# Extending a strand: a minibinder against HmoA

The target is the heme-degrading monooxygenase HmoA from Paenibacillus.

Target sequence: MNNESIHHMIIFSLQHEAGSEAAEAFMRDAEHQLTKIPGVKQFRAFRLKPNNHMDYGISMVFDSQEDYAAYASHPLHDDFENLRWKREATRAMVIDYDY

Starting binder: EEEEEEIEVVLIEEEEFEIVVPERLLPKVLELLLKLFLEYSEEVREENDDNIFVMKSIRITPKDGLVTIRVKVSVFFRGDDDDDRDRDRRRDRD

The predicted pose of the binder on its target:
């Protein structure tokens, strides 16, 4: 049985200009939709300081691998991934760690 | 001819690999992976338009003084590809 917390962080850019209304709407929609999923804790959505690579970030924590797996296969996650994330993101780095 | 909702997101390339290092080396390996990711992402952005989405996923799992770092790189294409296997996946979007 694995009881270690799973930290899930995504750093990414969108096809929308950073700070634009479309980019801000994406971030609000992500927060509203993903935080409804059971097990999502410490959700944060933020804009990174200017750099030449990535504009935004999202992070969250799960109490267990089971909770993370349920999140990753939840209908709300799948809807957001297929209808927004895959269509609007241009590059992303996902960092997961169990400590 | 119809220019309807034919835009698809298609996974066109995926590579996966795993490395195991002593836990004390994790900061150095992460620094290298971040640097390589930033360089790769910059090159892809310069050589392609926004129709390509590159995602790198890194999973870090400690065990018995070692750390397993699993890396997955996925490349998605958004556009009018001839191969449209997922064309009818939605009814109430876009």
């Amino acid at each position: 049985m694995n009881n270690e917390s799973i930290h899930h962080m995504i750093i990414f850019s969108l096809q929308h200009e950073a700070g634009s209304e479309a980019a801000e709407a994406f971030m609000r929609d992500a927060e509203h939709q993903l935080t409804k999923i059971p097990g999502v804790k410490q959700f944060r959505a933020f804009r990174l300081k200017p750099n030449n690579h990535m504009d935004y970030g999202i992070s969250m924590v799960f109490d267990s691998q089971e909770d993370y797996a349920a999140y990753a296969s939840h209908p709300l996650h799948d809807d957001f991934e297929n209808l927004r994330w895959k269509r609007e993101a241009t590059r992303a780095m996902v960092i997961d760690y169990d400590y | 001819e119809e220019e309807e909702e034919e835009i698809e997101v298609v996974l066109i390339e995926e590579e996966e690999f795993e490395i195991v290092v002593p836990e004390r080396l994790l900061p150095k390996v992460l620094e290298l992976l971040l640097k390589l990711f930033l360089e790769y992402s910059e090159e892809v952005r310069e050589e392609n338009d926004d129709n390509i989405f590159v995602m790198k996923s890194i999973r870090i799992t400690p065990k018995d003084g070692l750390v397993t770092i699993r890396v997955k790189v996925s490349v998605f294409f958004r556009g009018d590809d001839d191969d449209d296997r997922d064309r009818d996946r939605r009814r109430d979007r876009d």

The 94-residue binder lays its second strand alongside target residues Thr90 to Asp98, pairing backbone to backbone. Its first helix covers target His53, Met54 and Met93, while binder Phe53, Phe76 and Arg78 gather around target Trp85 to Ala89. All structures and changes in binding described here are computed, and none is confirmed by measurement.

Each variant is compared with the reference, the best design so far.

## 1. F37W/K56R/R59K

Binder Phe37 rests on target Met54, Ala92 and Met93, Lys56 pairs through its backbone, and Arg59 engages target Gln65, Asp96 and Asp98. Due to these replacements, the predicted interaction is undermined. Trp37 and Arg56 preserve the old contacts, but Lys59 loses the hydrogen bond and salt bridge, a plausible cause.

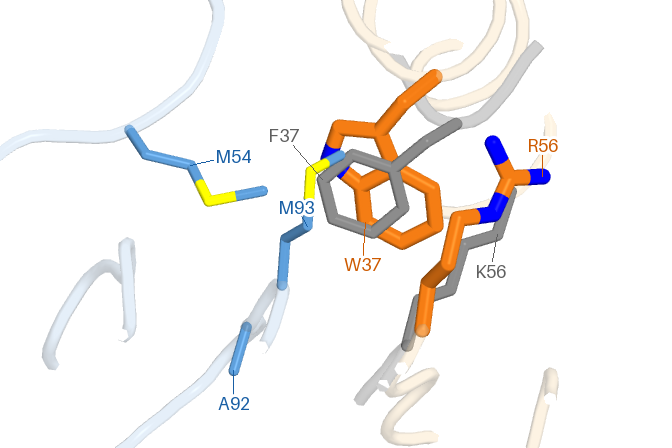
F37W and K56R beside target Met54, Ala92 and Met93, with old side chains gray, new ones orange and target residues blue. Only one of the repeated predictions is pictured each time, with dashes for its possible hydrogen bonds; the text follows the consensus of the predictions, so the two can differ.

## 2. E23M/R78E

Binder Glu23 grazes target Tyr99, and Arg78 hydrogen-bonds to the backbone of target Lys86, Arg87 and Ala89. Our model estimates that the pair diminishes binding. Neither new residue holds a contact; glutamate cannot donate hydrogen bonds to backbone carbonyls, which probably matters.

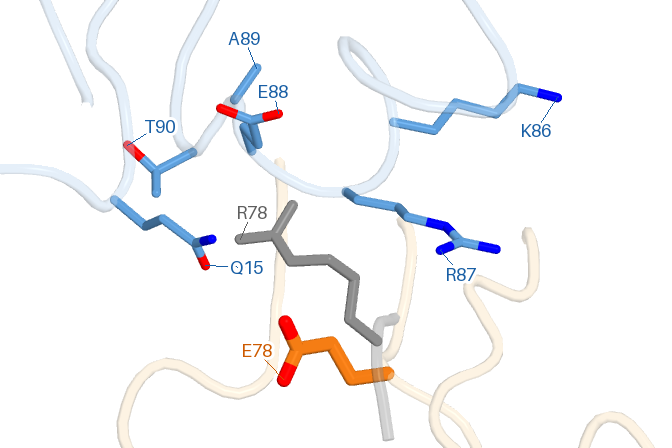
R78E near target Lys86, Arg87 and Ala89.

## 3. L26F/R59M

Binder Leu26 brushes target Tyr99, while Arg59 forms a salt bridge with target Asp98. Against the target, L26F/R59M makes for a far worse predicted binder. The complex cannot be placed reliably, so its contacts are unknown. Losing arginine's polar bonds may contribute, as may the bulkier Phe26.

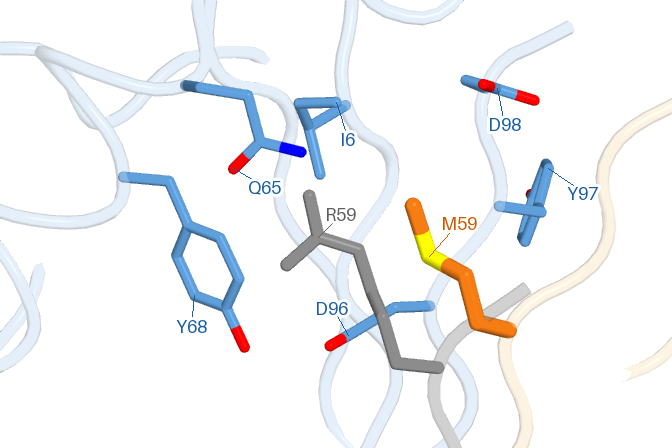
R59M near target Gln65, Asp96 and Asp98.

## 4. L38F/E42D/R45V

Binder Leu38 touches target His53, Glu42 skims target Arg91, and Arg45 puts a like charge near that arginine. With these replacements, the modelled interaction is essentially undisturbed, and the reference stays. Asp42 gains a salt bridge to Arg91 and Phe38 reaches target Met93, but binder Phe37 and Phe53 lose some packing. Gains and losses may cancel.

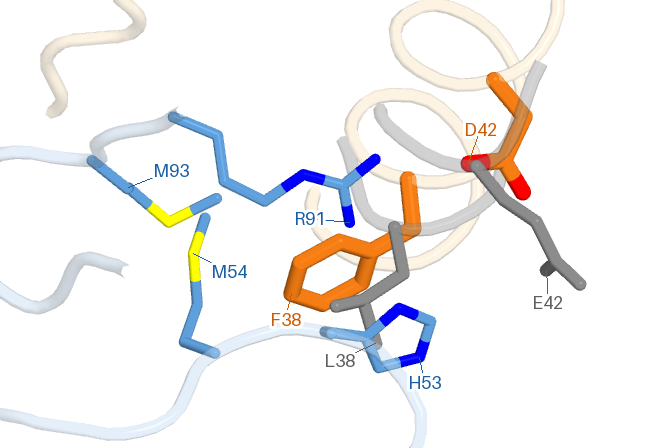
L38F and E42D near target His53, Arg91 and Met93.

## 5. T61Y

Binder Thr61 makes only glancing contact with target Asp98. Our model estimates that T61Y reduces binding. The ring adds no firmer contact, and binder Phe53 slips off target Lys86, but the contacts offer no clear explanation.

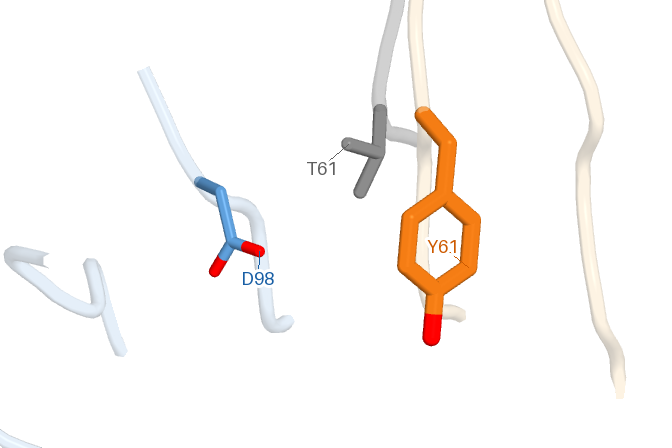
T61Y beside target Asp98, with the old binder laid onto the new pose.

## 6. M55R

Binder Met55 lies against target Trp85 and Val94. M55R makes for a worse binder in the prediction. Arginine only skims target Ala92 and Val94, and binder Val54 loses its backbone bond to Ala92. A charged group probably suits this hydrophobic patch poorly.

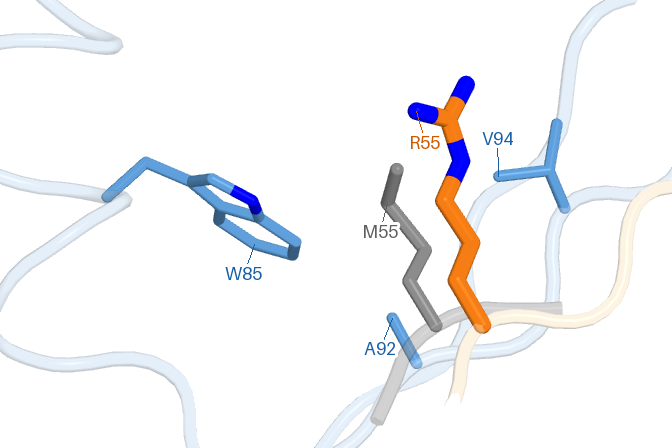
M55R near target Trp85, Ala92 and Val94.

## 7. L38Y/R78K

Binder Leu38 meets target His53, and Arg78 binds the backbone around target Arg87. Due to this pair, the computed interaction is weakened. Tyr38 still meets His53. Lys78 keeps the bonds to target Arg87 and Ala89 but loses the bond to Lys86 and the packing against Arg87. Either replacement could be responsible.

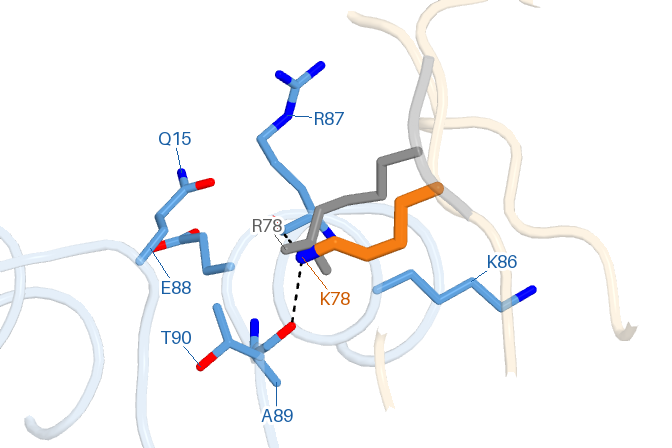
R78K near target Lys86, Arg87 and Ala89.

## 8. L34F/S57H/R78K

Binder Leu34 touches target Met93, Ser57 grazes target Val94, and Arg78 holds the backbone around target Arg87. Our model estimates that this set greatly boosts binding, and it becomes the reference.

Phe34 spans target His53, Met54 and Met93. His57 covers target Val94 and Asp96 and hydrogen-bonds to the latter, while Lys78 now leans on Arg87. The larger side chains at 34 and 57 probably fill unused space, although neither is tested alone.

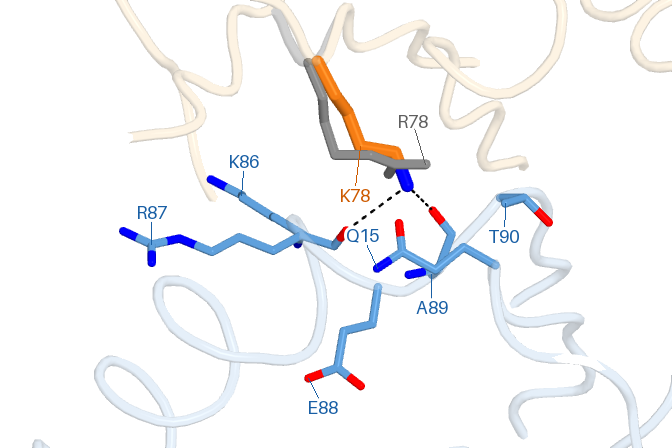
R78K with target Lys86, Arg87 and Ala89.

## 9. S41R

In the new reference, binder Ser41 hydrogen-bonds to target Arg91. Against the target, S41R is expected to make a worse binder. The bond disappears, and binder Phe34 and Phe37 both leave target Met54. A long cation likely fits poorly beside another arginine.

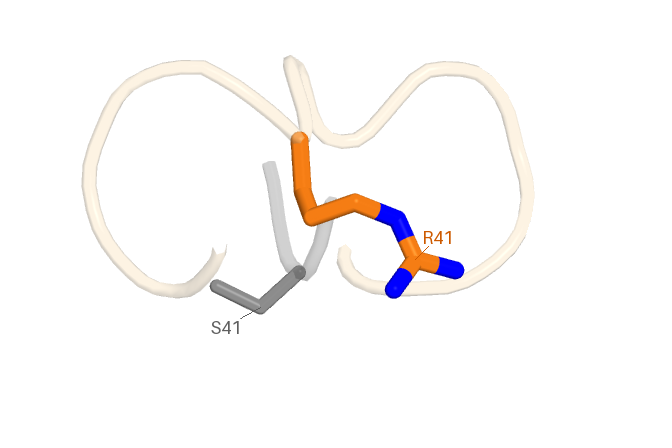
S41R, with the old binder laid onto the new pose and no target residue close enough to draw.

## 10. E23L/M55R/I60A

Binder Glu23 now hydrogen-bonds to target Tyr99, Met55 covers target Trp85 and Val94, and Ile60 sits against target Tyr97. Due to these replacements, the predicted interaction is severely undermined. The contacts with Tyr99, Trp85 and Tyr97 go, although Ala60 still pairs through its backbone. M55R is unfavorable alone, and the other losses probably compound it.

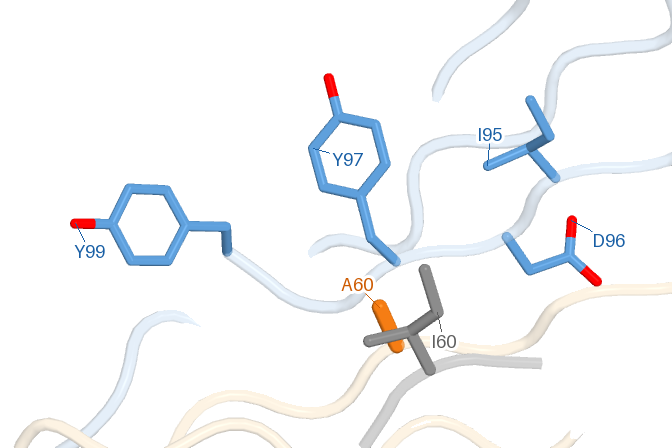
I60A near target Asp96, Tyr97 and Tyr99.

## 11. F37V/R91Q

Binder Phe37 covers target Met54, Ala92 and Met93; the binder's own Arg91 has no lasting target contact. Our model estimates that the pair sharply diminishes binding. Val37 scarcely reaches Met93, binder Ser41 loses its hydrogen bond, and Gln91 remains uninvolved. Valine is probably too short for this patch.

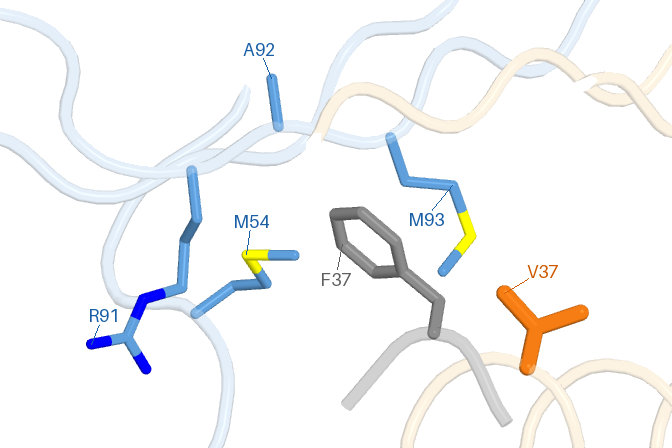
F37V near target Met54, Ala92 and Met93.

## 12. L38I

Binder Leu38 rests against target His53. L38I makes for a better predicted binder and is carried forward. Isoleucine keeps the same partner, and binder Phe37 actually loses target Met54, so the contacts do not explain the gain.

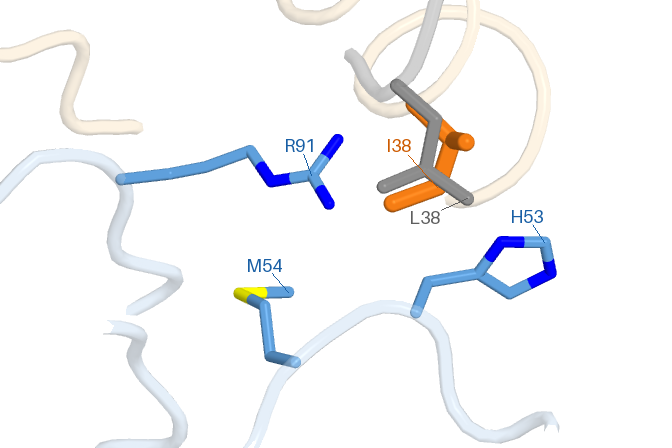
L38I near target His53, Met54 and Arg91.

## 13. K56M/T61K

Binder Lys56 pairs with the backbone of target Ala92 and Val94, and Thr61 brushes target Asp98. Due to this pair, the modelled interaction is reinforced, and both replacements enter the reference.

Met56 keeps the pairing, and Lys61 settles against Asp98, where positive charge may help. Binder Phe37 regains target Met54, Arg45 meets target Thr90 and Asp50 meets target Gln15, while contacts with target Tyr99 fall away. The benefit may lie partly in this reseating.

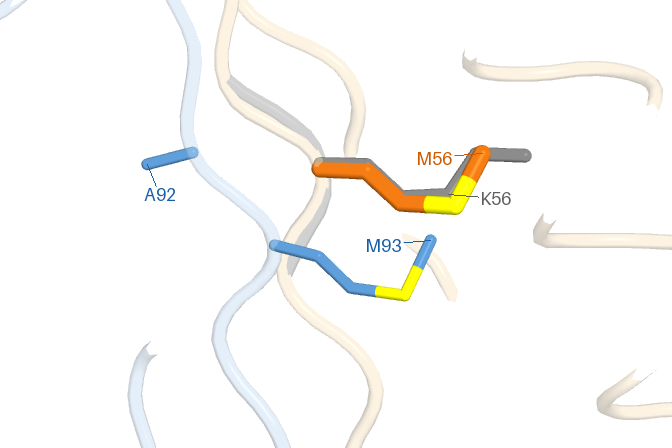
K56M beside target Ala92 and Met93.

## 14. R93S

Binder Arg93, in the tail, has no persistent target contact. Our model estimates that R93S leaves binding about the same, and it is not kept. Serine is equally remote from the interface.

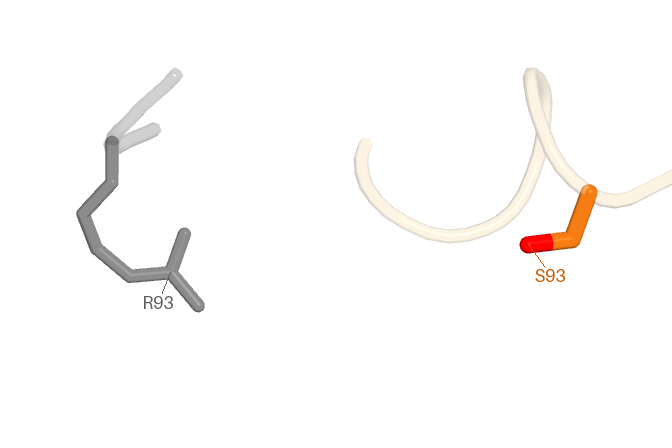
R93S, with the old binder laid onto the new pose and no target residue near enough to draw.

## 15. F37L/E42R/R45H

Binder Phe37 touches target Met54 and Arg91 through Met93, Glu42 skims Arg91, and Arg45 bonds to the backbone of target Thr90. Against the target, this set makes for an essentially unchanged predicted binder, so the reference stands. Leu37 retains Arg91 and Met93, and Arg42 makes no contact. His45 holds Thr90 without the like charge beside Arg91, perhaps offsetting the lost packing.

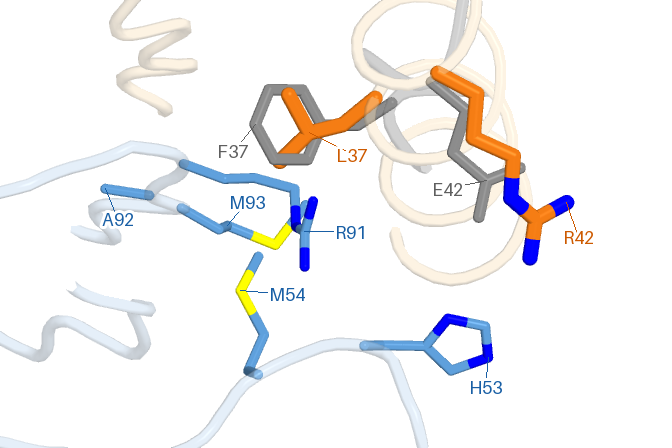
F37L and E42R near target Met54, Arg91 and Met93.

## 16. D50N/H57L/I58S

Binder Asp50 touches target Gln15, His57 bonds to target Asp96, and Ile58 lies against target Met93 and Ile95. Due to these replacements, the computed interaction is greatly weakened. Asn50 leaves Gln15, Leu57 keeps only target Val94, and Ser58 keeps only its backbone bonds. Strand pairing apparently needs side-chain support.

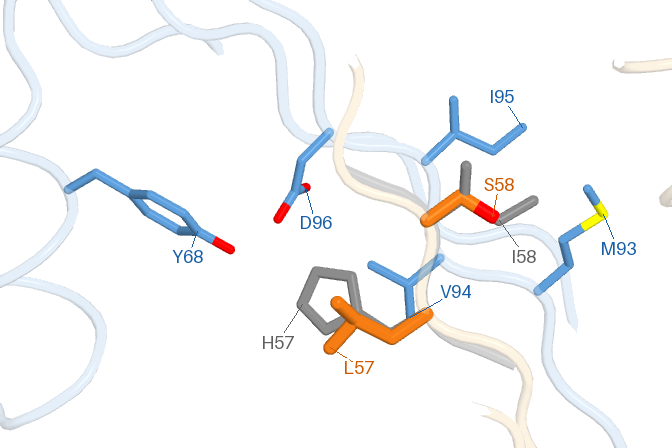
I58S and H57L near target Met93, Val94, Ile95 and Asp96.

## 17. F34Y/F37E/D50E

Binder Phe34 and Phe37 cover the patch around target Met93, and Asp50 touches target Gln15. Our model estimates that this set diminishes binding. Tyr34 gains a bond to the backbone of target His53 and Glu37 a salt bridge to target Arg91, while Glu50 loses Gln15. Placing polar groups against the methionines may cost more than the new bonds return.

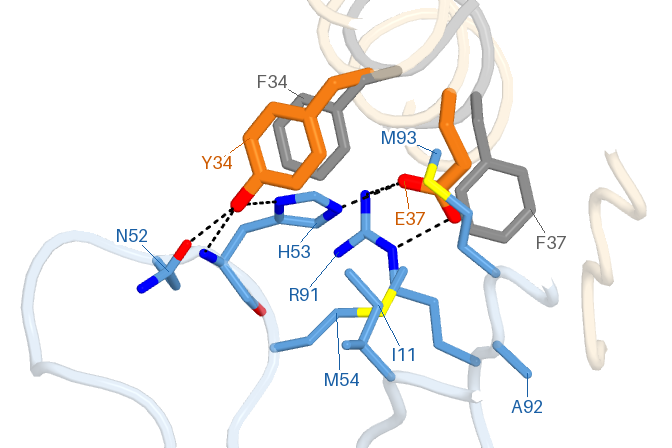
F34Y and F37E near target His53, Met54, Arg91 and Met93.

## 18. D50E/F53Y/K61E

Binder Asp50 meets target Gln15, Phe53 nestles between target Trp85 and Ala92, and Lys61 rests on target Asp98. The set makes for a worse predicted binder. Tyr53 hydrogen-bonds to Trp85 but leaves target Lys86, Glu50 disengages, and Glu61 only grazes Asp98. Repulsion between those last two acids may contribute.

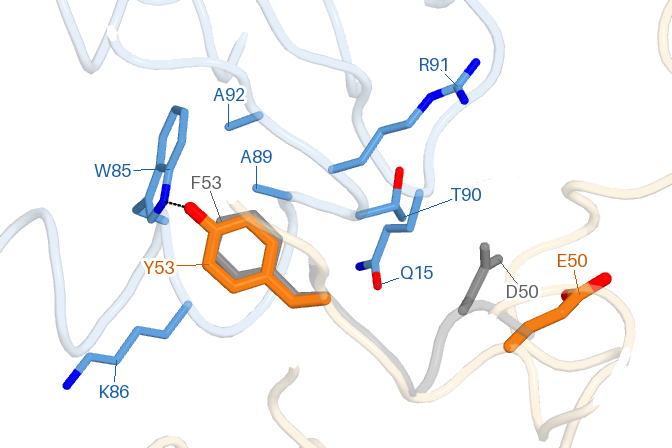
F53Y and D50E near target Gln15, Trp85 and Lys86.

## What the target wants

The best design is variant 13, carrying L34F/L38I/K56M/S57H/T61K/R78K. Its interface is modelled with confidence, and it is predicted to bind far better than the starting design.

Final binder: EEEEEEIEVVLIEEEEFEIVVPERLLPKVLELLFKLFIEYSEEVREENDDNIFVMMHIRIKPKDGLVTIRVKVSVFFKGDDDDDRDRDRRRDRD

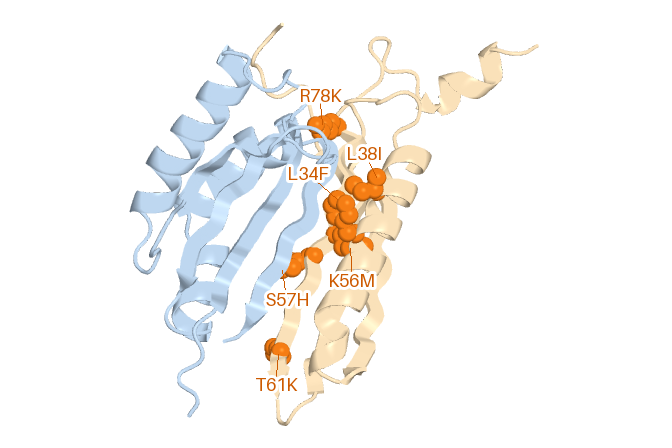
The final complex, with the target pale blue, the binder pale orange and side chains that differ from the start as orange spheres.

The predictions favor a binder strand paired with target Thr90 to Asp98 and supported by its side chains. These are hydrophobic at binder Phe53, Met55, Ile58 and Ile60, while His57, Arg59 and Lys61 offer hydrogen-bond donors or positive charge toward target Asp96 and Asp98.

On the binder helix, they favor large hydrophobic residues at 34 and 37 over target Met93, isoleucine at 38 against target His53, and a small polar residue at 41 beside target Arg91. At binder position 78, lysine or arginine suits the backbone around target Arg87.

The clearest replacements to avoid, each tested alone, are arginine at binder 41 or 55 and tyrosine at 61. Combined replacements also argue against valine at 37, trimming 58 or 60, removing Arg59, and glutamate at 37, 50, 61 or 78. An added hydrogen bond or salt bridge does not by itself assure better predicted binding.